# Shaping a minibinder against a DUF192 domain

An arginine stands on a short helical stretch of this target, offering a positive charge at its tip and a greasy stalk beneath. The target is a DUF192 domain-containing protein from a Gammaproteobacteria bacterium, and its prospective partner is a 64-residue minibinder with three helices. Every structure and outcome here is inferred by computation, and none has been observed in an experiment.

Target sequence: MQLRLLTILLLLVACGPSSEAVERDPALAGYFSAPLKIEGEETSHDIVAYLAVTERQRQHGLMFVRQLPDDHGMLFIYDQPRHISMWMKNTFIPLDMLFIRADGVIDSIVTDTTPHSLDSIRAANPVVAVLELNAGSVERLGIKTGDRIIYRAFTAGD

Starting binder: GEDFTYLDFMREMRKFIEENPDEKDEEELFKEFLEFMKKNGRFEDYSDDDIDFFKEFFEMMFRR

The two are predicted to dock like this:
């Protein structure tokens, strides 16, 4: 009786890949992902971020993606500060964009981008990353400029 | 002075990979990169989790 319960628990632990069981749009099949947090004064939100770290990965971005879960996003990472420009070319879903400083602070926000638009969306200041979320995420989660992205790539005095 | 950040580490990774375009052994090149960073005083007591984080980024950059 005790031994069978222990066996069941061991099997459940061995068969339970935690955050690895992710339903992905086929357009995202080749991307690595990692957890990050968005922290405000009294809030903390967990996001699974697909990582775009090479020029090729960043250029492709969320192009051709038809569905993105509301707790998923894409983190575009540059290795030095720059005036990042984004667009919605071949991007089917509307997005919220968070422009992120090297210390992880959200510098500026653009909400509810227009699918397929070729208009340039430029960071207000030099930044090192952009987090793209489903449109409406900023309002739903209460995200504000000055909130912080918690991810190892960003220095928080470390 | 200011500590060497994770972004600084990733920038050095990119440079190191670009300077070794003929290398095809990813794992060997990553080991060489870590030794290079250690020799230059830019790699100290990072945890195993930090090393795994850097290796994942190295893989993403190496394979493009």
């Amino acid at each position: 009786m005790q031994l069978r319960l222990l066996t069941i628990l061991l099997l459940l632990v061995a068969c339970g890949p935690s955050s690895e069981a992710v339903e992905r749009d086929p357009a995202l099949a080749g991307y690595f992902s990692a957890p990050l947090k968005i922290e405000g004064e009294e809030t903390s939100h967990d996001i699974v971020a697909y990582l775009a770290v090479t020029e090729r990965q960043r250029q492709h971005g969320l192009m051709f993606v038809r569905q993105l879960p509301d707790d998923h996003g894409m983190l575009f990472i540059y290795d030095q500060p720059r005036h990042i420009s984004m667009w919605m070319k071949n991007t089917f879903i509307p997005l919220d964009m968070l422009f992120i400083r090297a210390d992880g602070v959200i510098d500026s926000i653009v909400t509810d981008t227009t699918p397929h638009s070729l208009d340039s969306i430029r960071a207000a200041n030099p930044v090192v990353a952009v987090l793209e979320l489903n449109a409406g995420s900023v309002e739903r989660l209460g995200i504000k400029t000055g909130d912080r992205i918690i991810y190892r790539a960003f220095t928080a005095g470390d | 002075g200011e500590d060497f950040t994770y972004l600084d580490f990733m920038r050095e990774m990119r440079k190191f990979i670009e300077e070794n375009p003929d290398e095809k052994d990813e794992e060997e090149l990553f080991k060489e990169f870590l030794e290079f960073m250690k020799k230059n005083g830019r790699f100290e007591d990072y945890s195993d989790d930090d090393i795994d984080f850097f290796k994942e980024f190295f893989e993403m950059m190496f394979r493009r």

The arginine is the target's Arg152, which begins in a salt bridge with binder Asp50. Along the same third helix, binder Phe53, Phe57 and Met60 rest on a largely hydrophobic strip of the target, running from Ala153 and Tyr151 past Ile77 and Val53 to Leu51 and Phe32. From the first helix, binder Tyr6 and Leu7 sit near the target's Ala153, while Arg11 and Arg14 reach its Asp79.

At each step, a script makes one or two substitutions in the incumbent, the best design so far, and the variant is compared with it.

## 1. Met60→Ile

Met60, late in the binder's third helix, lies against the target's Phe32, Leu51 and Val53. Replacing it with isoleucine is predicted to be helpful, and the variant becomes the incumbent.

Ile60 still touches Phe32 and Val53, though in this model it no longer reaches Leu51. Binder Met61 gains contact with the target's Val53, and binder Leu7 loses its Ala102. A shorter, stiffer hydrophobic side chain may let this end of the helix settle more snugly.

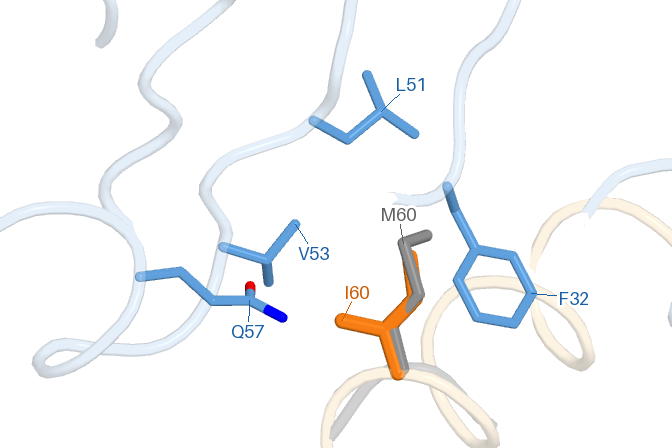
Met60→Ile near the target's Phe32, Leu51, Val53 and Gln57, with the old binder laid onto the new pose, the old side chain gray, the new one orange and target residues blue. Only one of the repeated predictions is pictured each time, with dashes for its possible hydrogen bonds; some don't hold up in repeat predictions, and the text doesn't count them.

## 2. Glu56→Asn

One helical turn earlier, binder Glu56 grazes the target's Phe32, Ser33 and Leu51. The asparagine variant is inferior by the score, so glutamate stays.

Asn56 keeps only a faint touch on Phe32. Such light contacts explain little, but asparagine is shorter and less suited to a helix than glutamate, and either difference could matter.

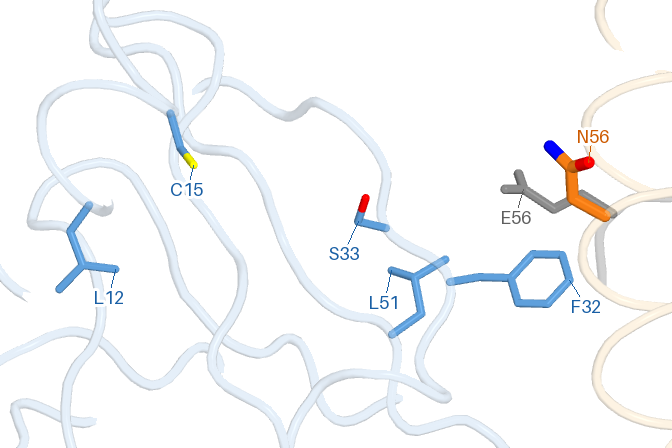
Glu56→Asn, with nearby target residues including Phe32, Ser33 and Leu51.

## 3. Tyr6→Pro

Near the start of the binder's first helix, Tyr6 leans on the target's Arg152 and Ala153. Proline here is superior by the score and is carried forward.

Pro6 touches the same two residues, and neighboring Leu7 gains contact with the target's Ala102 and Ala153. Proline disrupts the middle of a helix but often fits its first turn. Its compact ring probably also gives Leu7 room to approach the target.

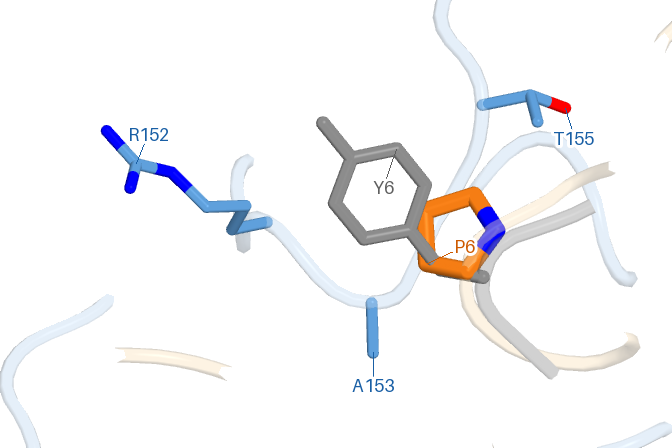
Tyr6→Pro beside the target's Arg152, Ala153 and Thr155.

## 4. Phe57→Asn/Arg64→Val

Binder Phe57 nestles among the target's Val53, Ile77 and Tyr151, while Arg64, at the binder's tip, only brushes the target's Thr54, Arg56 and Gln57. Together these substitutions are predicted to be very harmful, and neither is kept.

The variant cannot be placed reliably on the target. Exchanging a well-packed aromatic ring for a small polar amide is the likelier cause, although this step cannot separate the two changes.

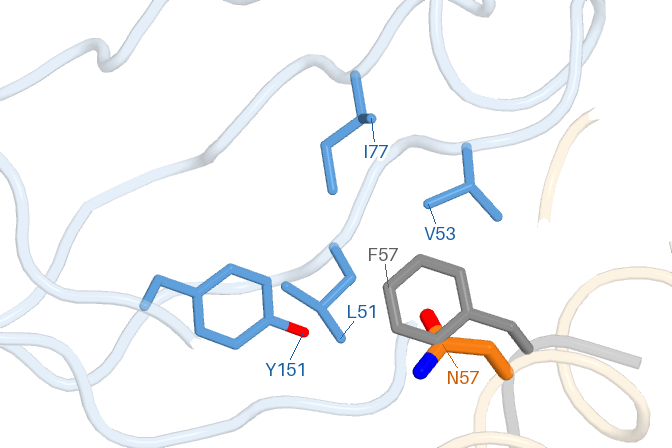
Phe57→Asn with the target's Leu51, Val53, Ile77 and Tyr151.

## 5. Asp49→Ser

Asp49, early in the binder's third helix, makes glancing contact with the target's Arg152. Serine is predicted to be harmless but brings no clear gain, so the incumbent stands.

Ser49 forms hydrogen bonds with Arg152, one involving backbone. These may simply offset the loss of a negative charge near the arginine. Extra hydrogen bonds in a model do not guarantee a better design.

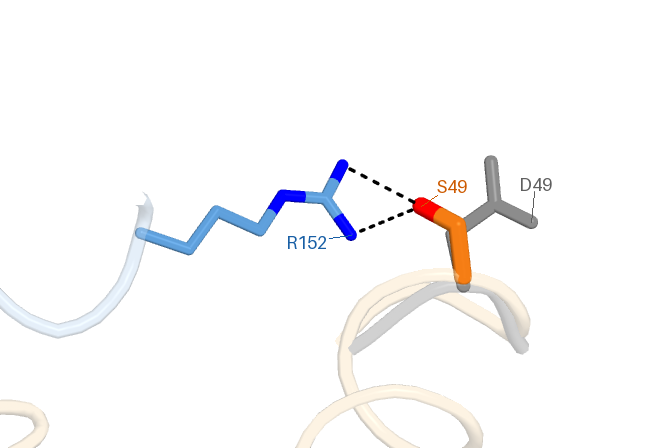
Asp49→Ser next to the target's Arg152.

## 6. Phe57→Glu

This substitution changes binder Phe57 alone, at its seat on the target's Val53, Ile77 and Tyr151. The result is far inferior by the score and is discarded.

No dependable arrangement of the complex emerges. Glutamate removes the ring and brings a charge to a greasy surface, where shedding water is costly. The position appears to need hydrophobic bulk, which would also account for step 4.

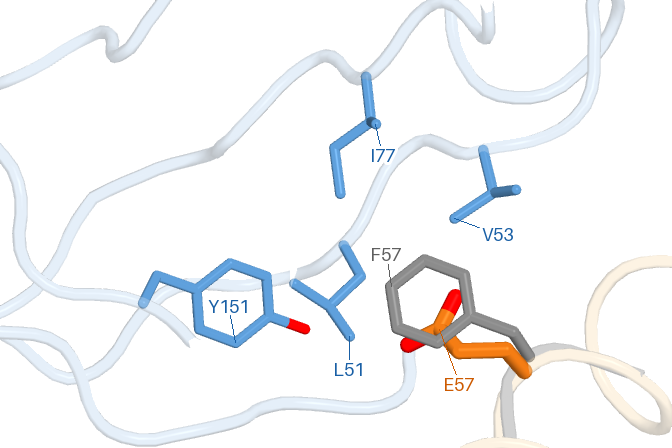
Phe57→Glu, with the variant laid onto the earlier design's pose by the target's Leu51, Val53, Ile77 and Tyr151.

## 7. Arg14→Asn

From the binder's first helix, Arg14 makes a salt bridge to the target's Asp79. Asparagine in its place is predicted to be harmful, and the arginine remains.

Asn14 finds no lasting partner, and binder Glu59 also loses contact with the target's Phe32. A short, neutral side chain presumably has neither the reach nor the charge to engage the aspartate.

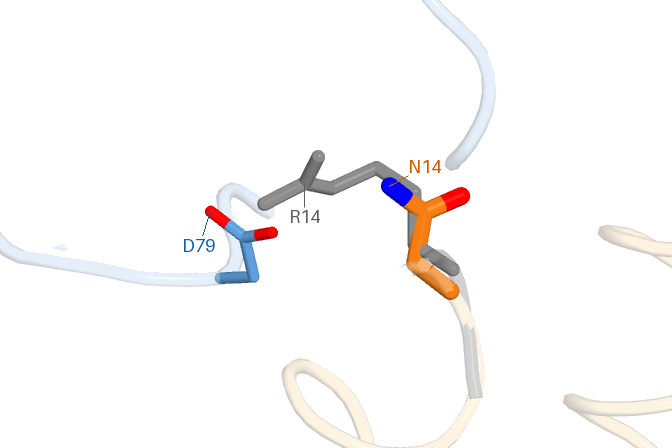
Arg14→Asn and the target's Asp79.

## 8. Leu7→Met/Glu56→Asn

Binder Leu7 fits against the target's Ala102, Val128 and Ala153, and binder Glu56 rests on its Phe32. By the score, the double substitution is much inferior to the incumbent and goes no further.

Met7 keeps Val128 but trades both alanines for the target's Asp79, while Asn56 has no consistent contact. Asn56 alone cost less in step 2, on an earlier incumbent. That suggests methionine adds to the damage by straying from the small hydrophobic patch, though it is not tested alone.

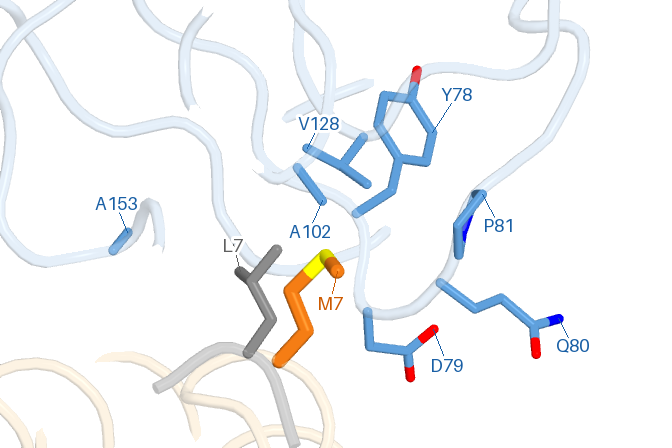
Leu7→Met among target residues including Asp79, Ala102, Val128 and Ala153.

## 9. Leu7→Tyr

Here only binder Leu7 changes, at the patch formed by the target's Ala102, Val128 and Ala153. Tyrosine is predicted to be severely harmful, so leucine is retained.

The model no longer settles on a trustworthy complex. A long, rigid ring with a hydroxyl is probably a poor fit for this spot. Taken with the methionine variant, it suggests that leucine's compact, branched shape matters.

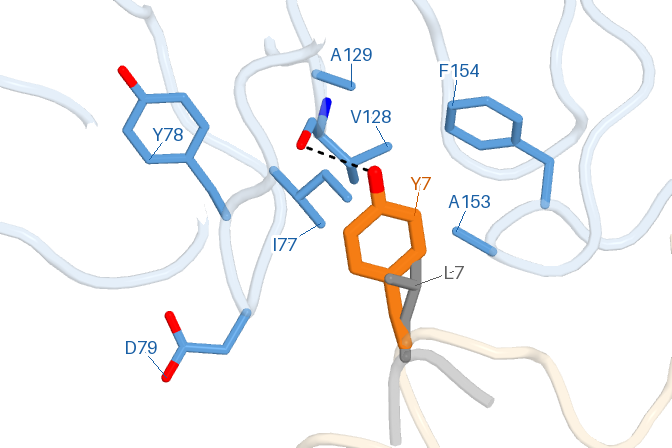
Leu7→Tyr with surrounding target residues, among them Ile77, Asp79, Val128 and Ala153.

## 10. Arg64→Asp

The binder's terminal Arg64 skims the target's Thr54, Arg56 and Gln57. Reversing its charge is predicted to be helpful, and this variant takes over as the incumbent.

Asp64 hydrogen-bonds to Thr54 and lies against both Thr54 and Arg56. At the other end of the interface, binder Pro6 picks up the target's Thr155 and binder Leu7 lets go of its Ala153. The gain likely comes from replacing repulsion between two arginines with attraction, aided by the new hydrogen bond.

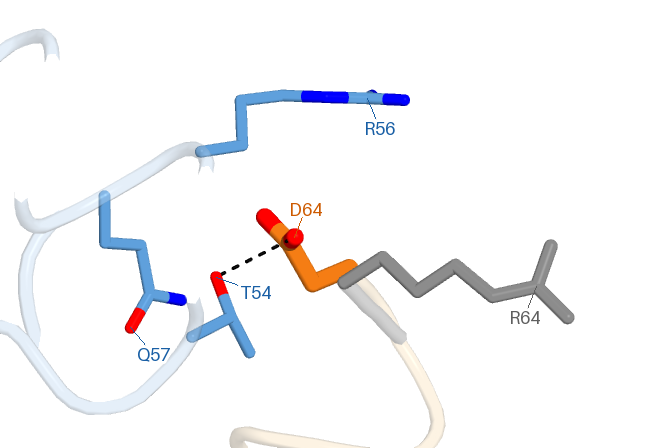
Arg64→Asp beside the target's Thr54, Arg56 and Gln57.

## 11. Glu59→Ala/Arg63→Ile

Both binder positions face the target's Phe32 from the third helix, with Glu59 resting on the ring and Arg63 just reaching it. The pair is inferior by the score and is dropped.

Ile63 now presses on Phe32, but Ala59 makes no regular contact. One contact has replaced another, which does not explain the decline. Losing a possible salt bridge between positions 59 and 63 might weaken the helix, but neither substitution can be singled out.

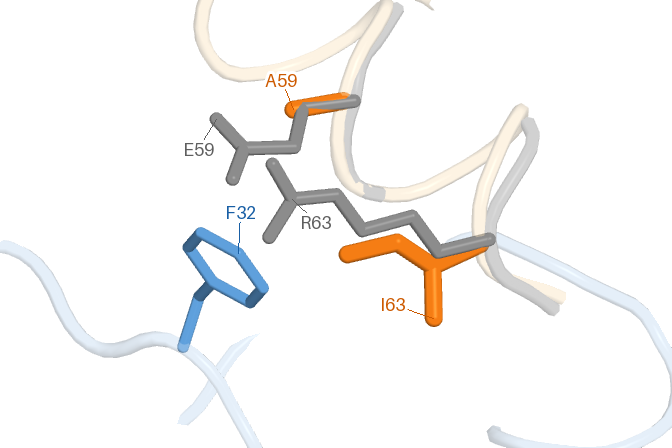
Glu59→Ala/Arg63→Ile around the target's Phe32.

## 12. Pro6→Trp/Glu56→Tyr

Binder Pro6 sits on the target's Ala153 and Thr155, and binder Glu56 on its Phe32. Putting aromatic rings at both positions is predicted to be strongly harmful, leaving the incumbent in place.

The binder's placement becomes uncertain, so no new contacts can be read. Crowding at position 6 would fit the earlier preference for proline over tyrosine, but Tyr56 could be responsible as well.

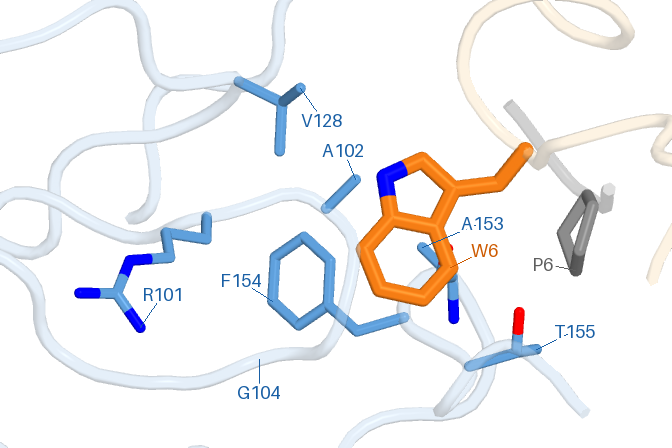
Pro6→Trp, with the variant laid onto the earlier design's pose near target residues including Ala102, Val128, Ala153 and Thr155.

## 13. Asp52→Glu

Asp52 belongs to the binder's third helix and has no persistent contact with the target. Glutamate comes out about level by the score and is not adopted.

Glu52 also stays clear of the target. Keeping the charge while adding one carbon apparently matters little here.

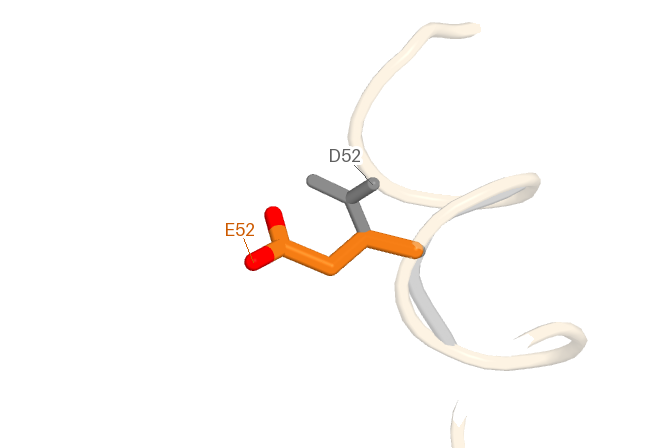
Asp52→Glu, with no target residue close enough to draw.

## 14. Glu2→Lys/Phe43→Leu

Glu2 and Phe43 lie in loops of the binder, and neither regularly touches the target. The combination is superior by the score, so both substitutions enter the incumbent.

Neither new residue engages the target, and binder Glu59 loses its contact with the target's Phe32. The contacts do not explain the gain. A change in overall charge or in the binder's own packing is possible, and the credit cannot be divided between the two.

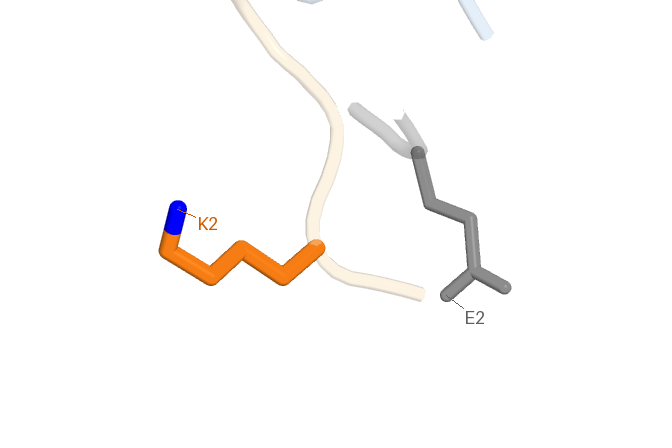
Glu2→Lys, with the old binder laid onto the new pose and no target residue near enough to show.

## 15. Arg14→Phe

Binder Arg14 is still paired with the target's Asp79 through a salt bridge. Phenylalanine is predicted to be very harmful and is rejected.

Phe14 leans on the target's Thr54 instead, which seems poor compensation. A small polar residue and a large hydrophobic one have now both fared worse than arginine, pointing to the charge pair as the useful feature.

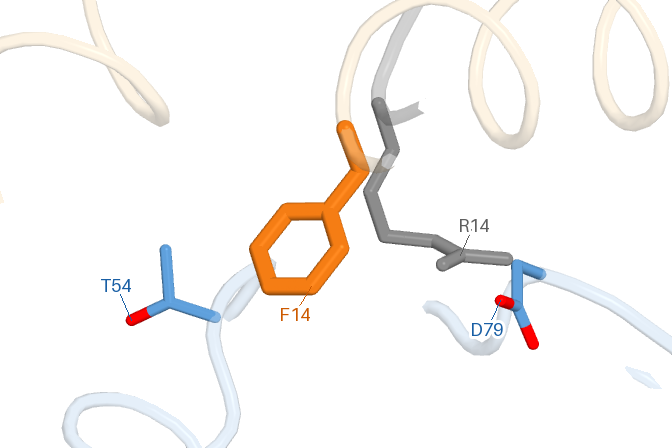
Arg14→Phe with the target's Thr54 and Asp79.

## 16. Lys38→Arg

Lys38, in the binder's second helix, makes no sustained contact with the target. Arginine is predicted to be harmless, with no real advantage, so lysine stays.

Arg38 does not engage the target either, as might be expected of a like-for-like swap away from the interface.

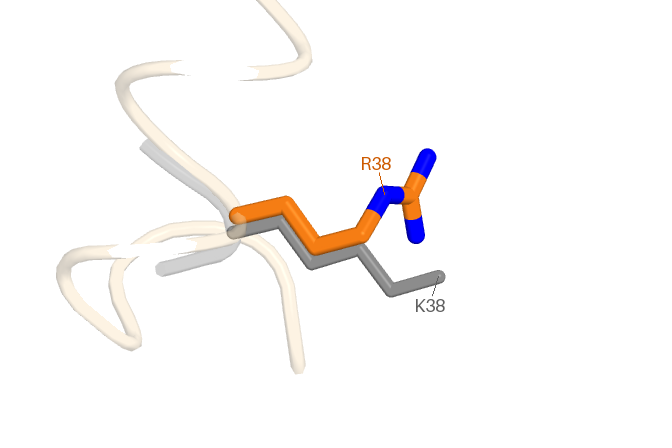
Lys38→Arg, with no target residue within drawing range.

## What this target wants

The best design is the incumbent from step 14, carrying Glu2→Lys/Tyr6→Pro/Phe43→Leu/Met60→Ile/Arg64→Asp. It is far superior to the start by the score, and its interface is predicted with confidence.

Final binder: GKDFTPLDFMREMRKFIEENPDEKDEEELFKEFLEFMKKNGRLEDYSDDDIDFFKEFFEIMFRD

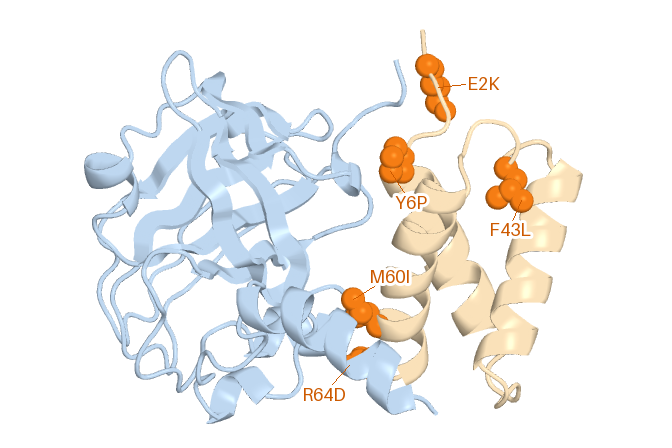
The whole final complex, with the target pale blue, the binder pale orange and side chains that differ from the start as orange spheres.

The predictions favor a hydrophobic face on the binder's third helix. Phe57 covers the target's Val53, Ile77 and Tyr151, while Ile60 meets its Phe32, Val53 and, in the final model, Leu51. Binder Phe53 and Met61 extend this face, though neither is varied. On the first helix, compact side chains fare best: proline at 6 against the target's Ala153 and Thr155, and leucine at 7 against its Ala102 and Val128.

Around this core, the predictions favor complementary charges. Binder Arg14 pairs with the target's Asp79, and binder Asp64 hydrogen-bonds to its Thr54 and, in the final model, forms a salt bridge with its Arg56. Two untested contacts also persist: binder Arg11 with the backbone of the target's Asp79, and binder Asp50 with its Arg152.

The models argue against polar or charged residues at binder position 57, bulky aromatics at 6 or 7, asparagine at 56, a positive charge at 64, and giving up the arginine at 14.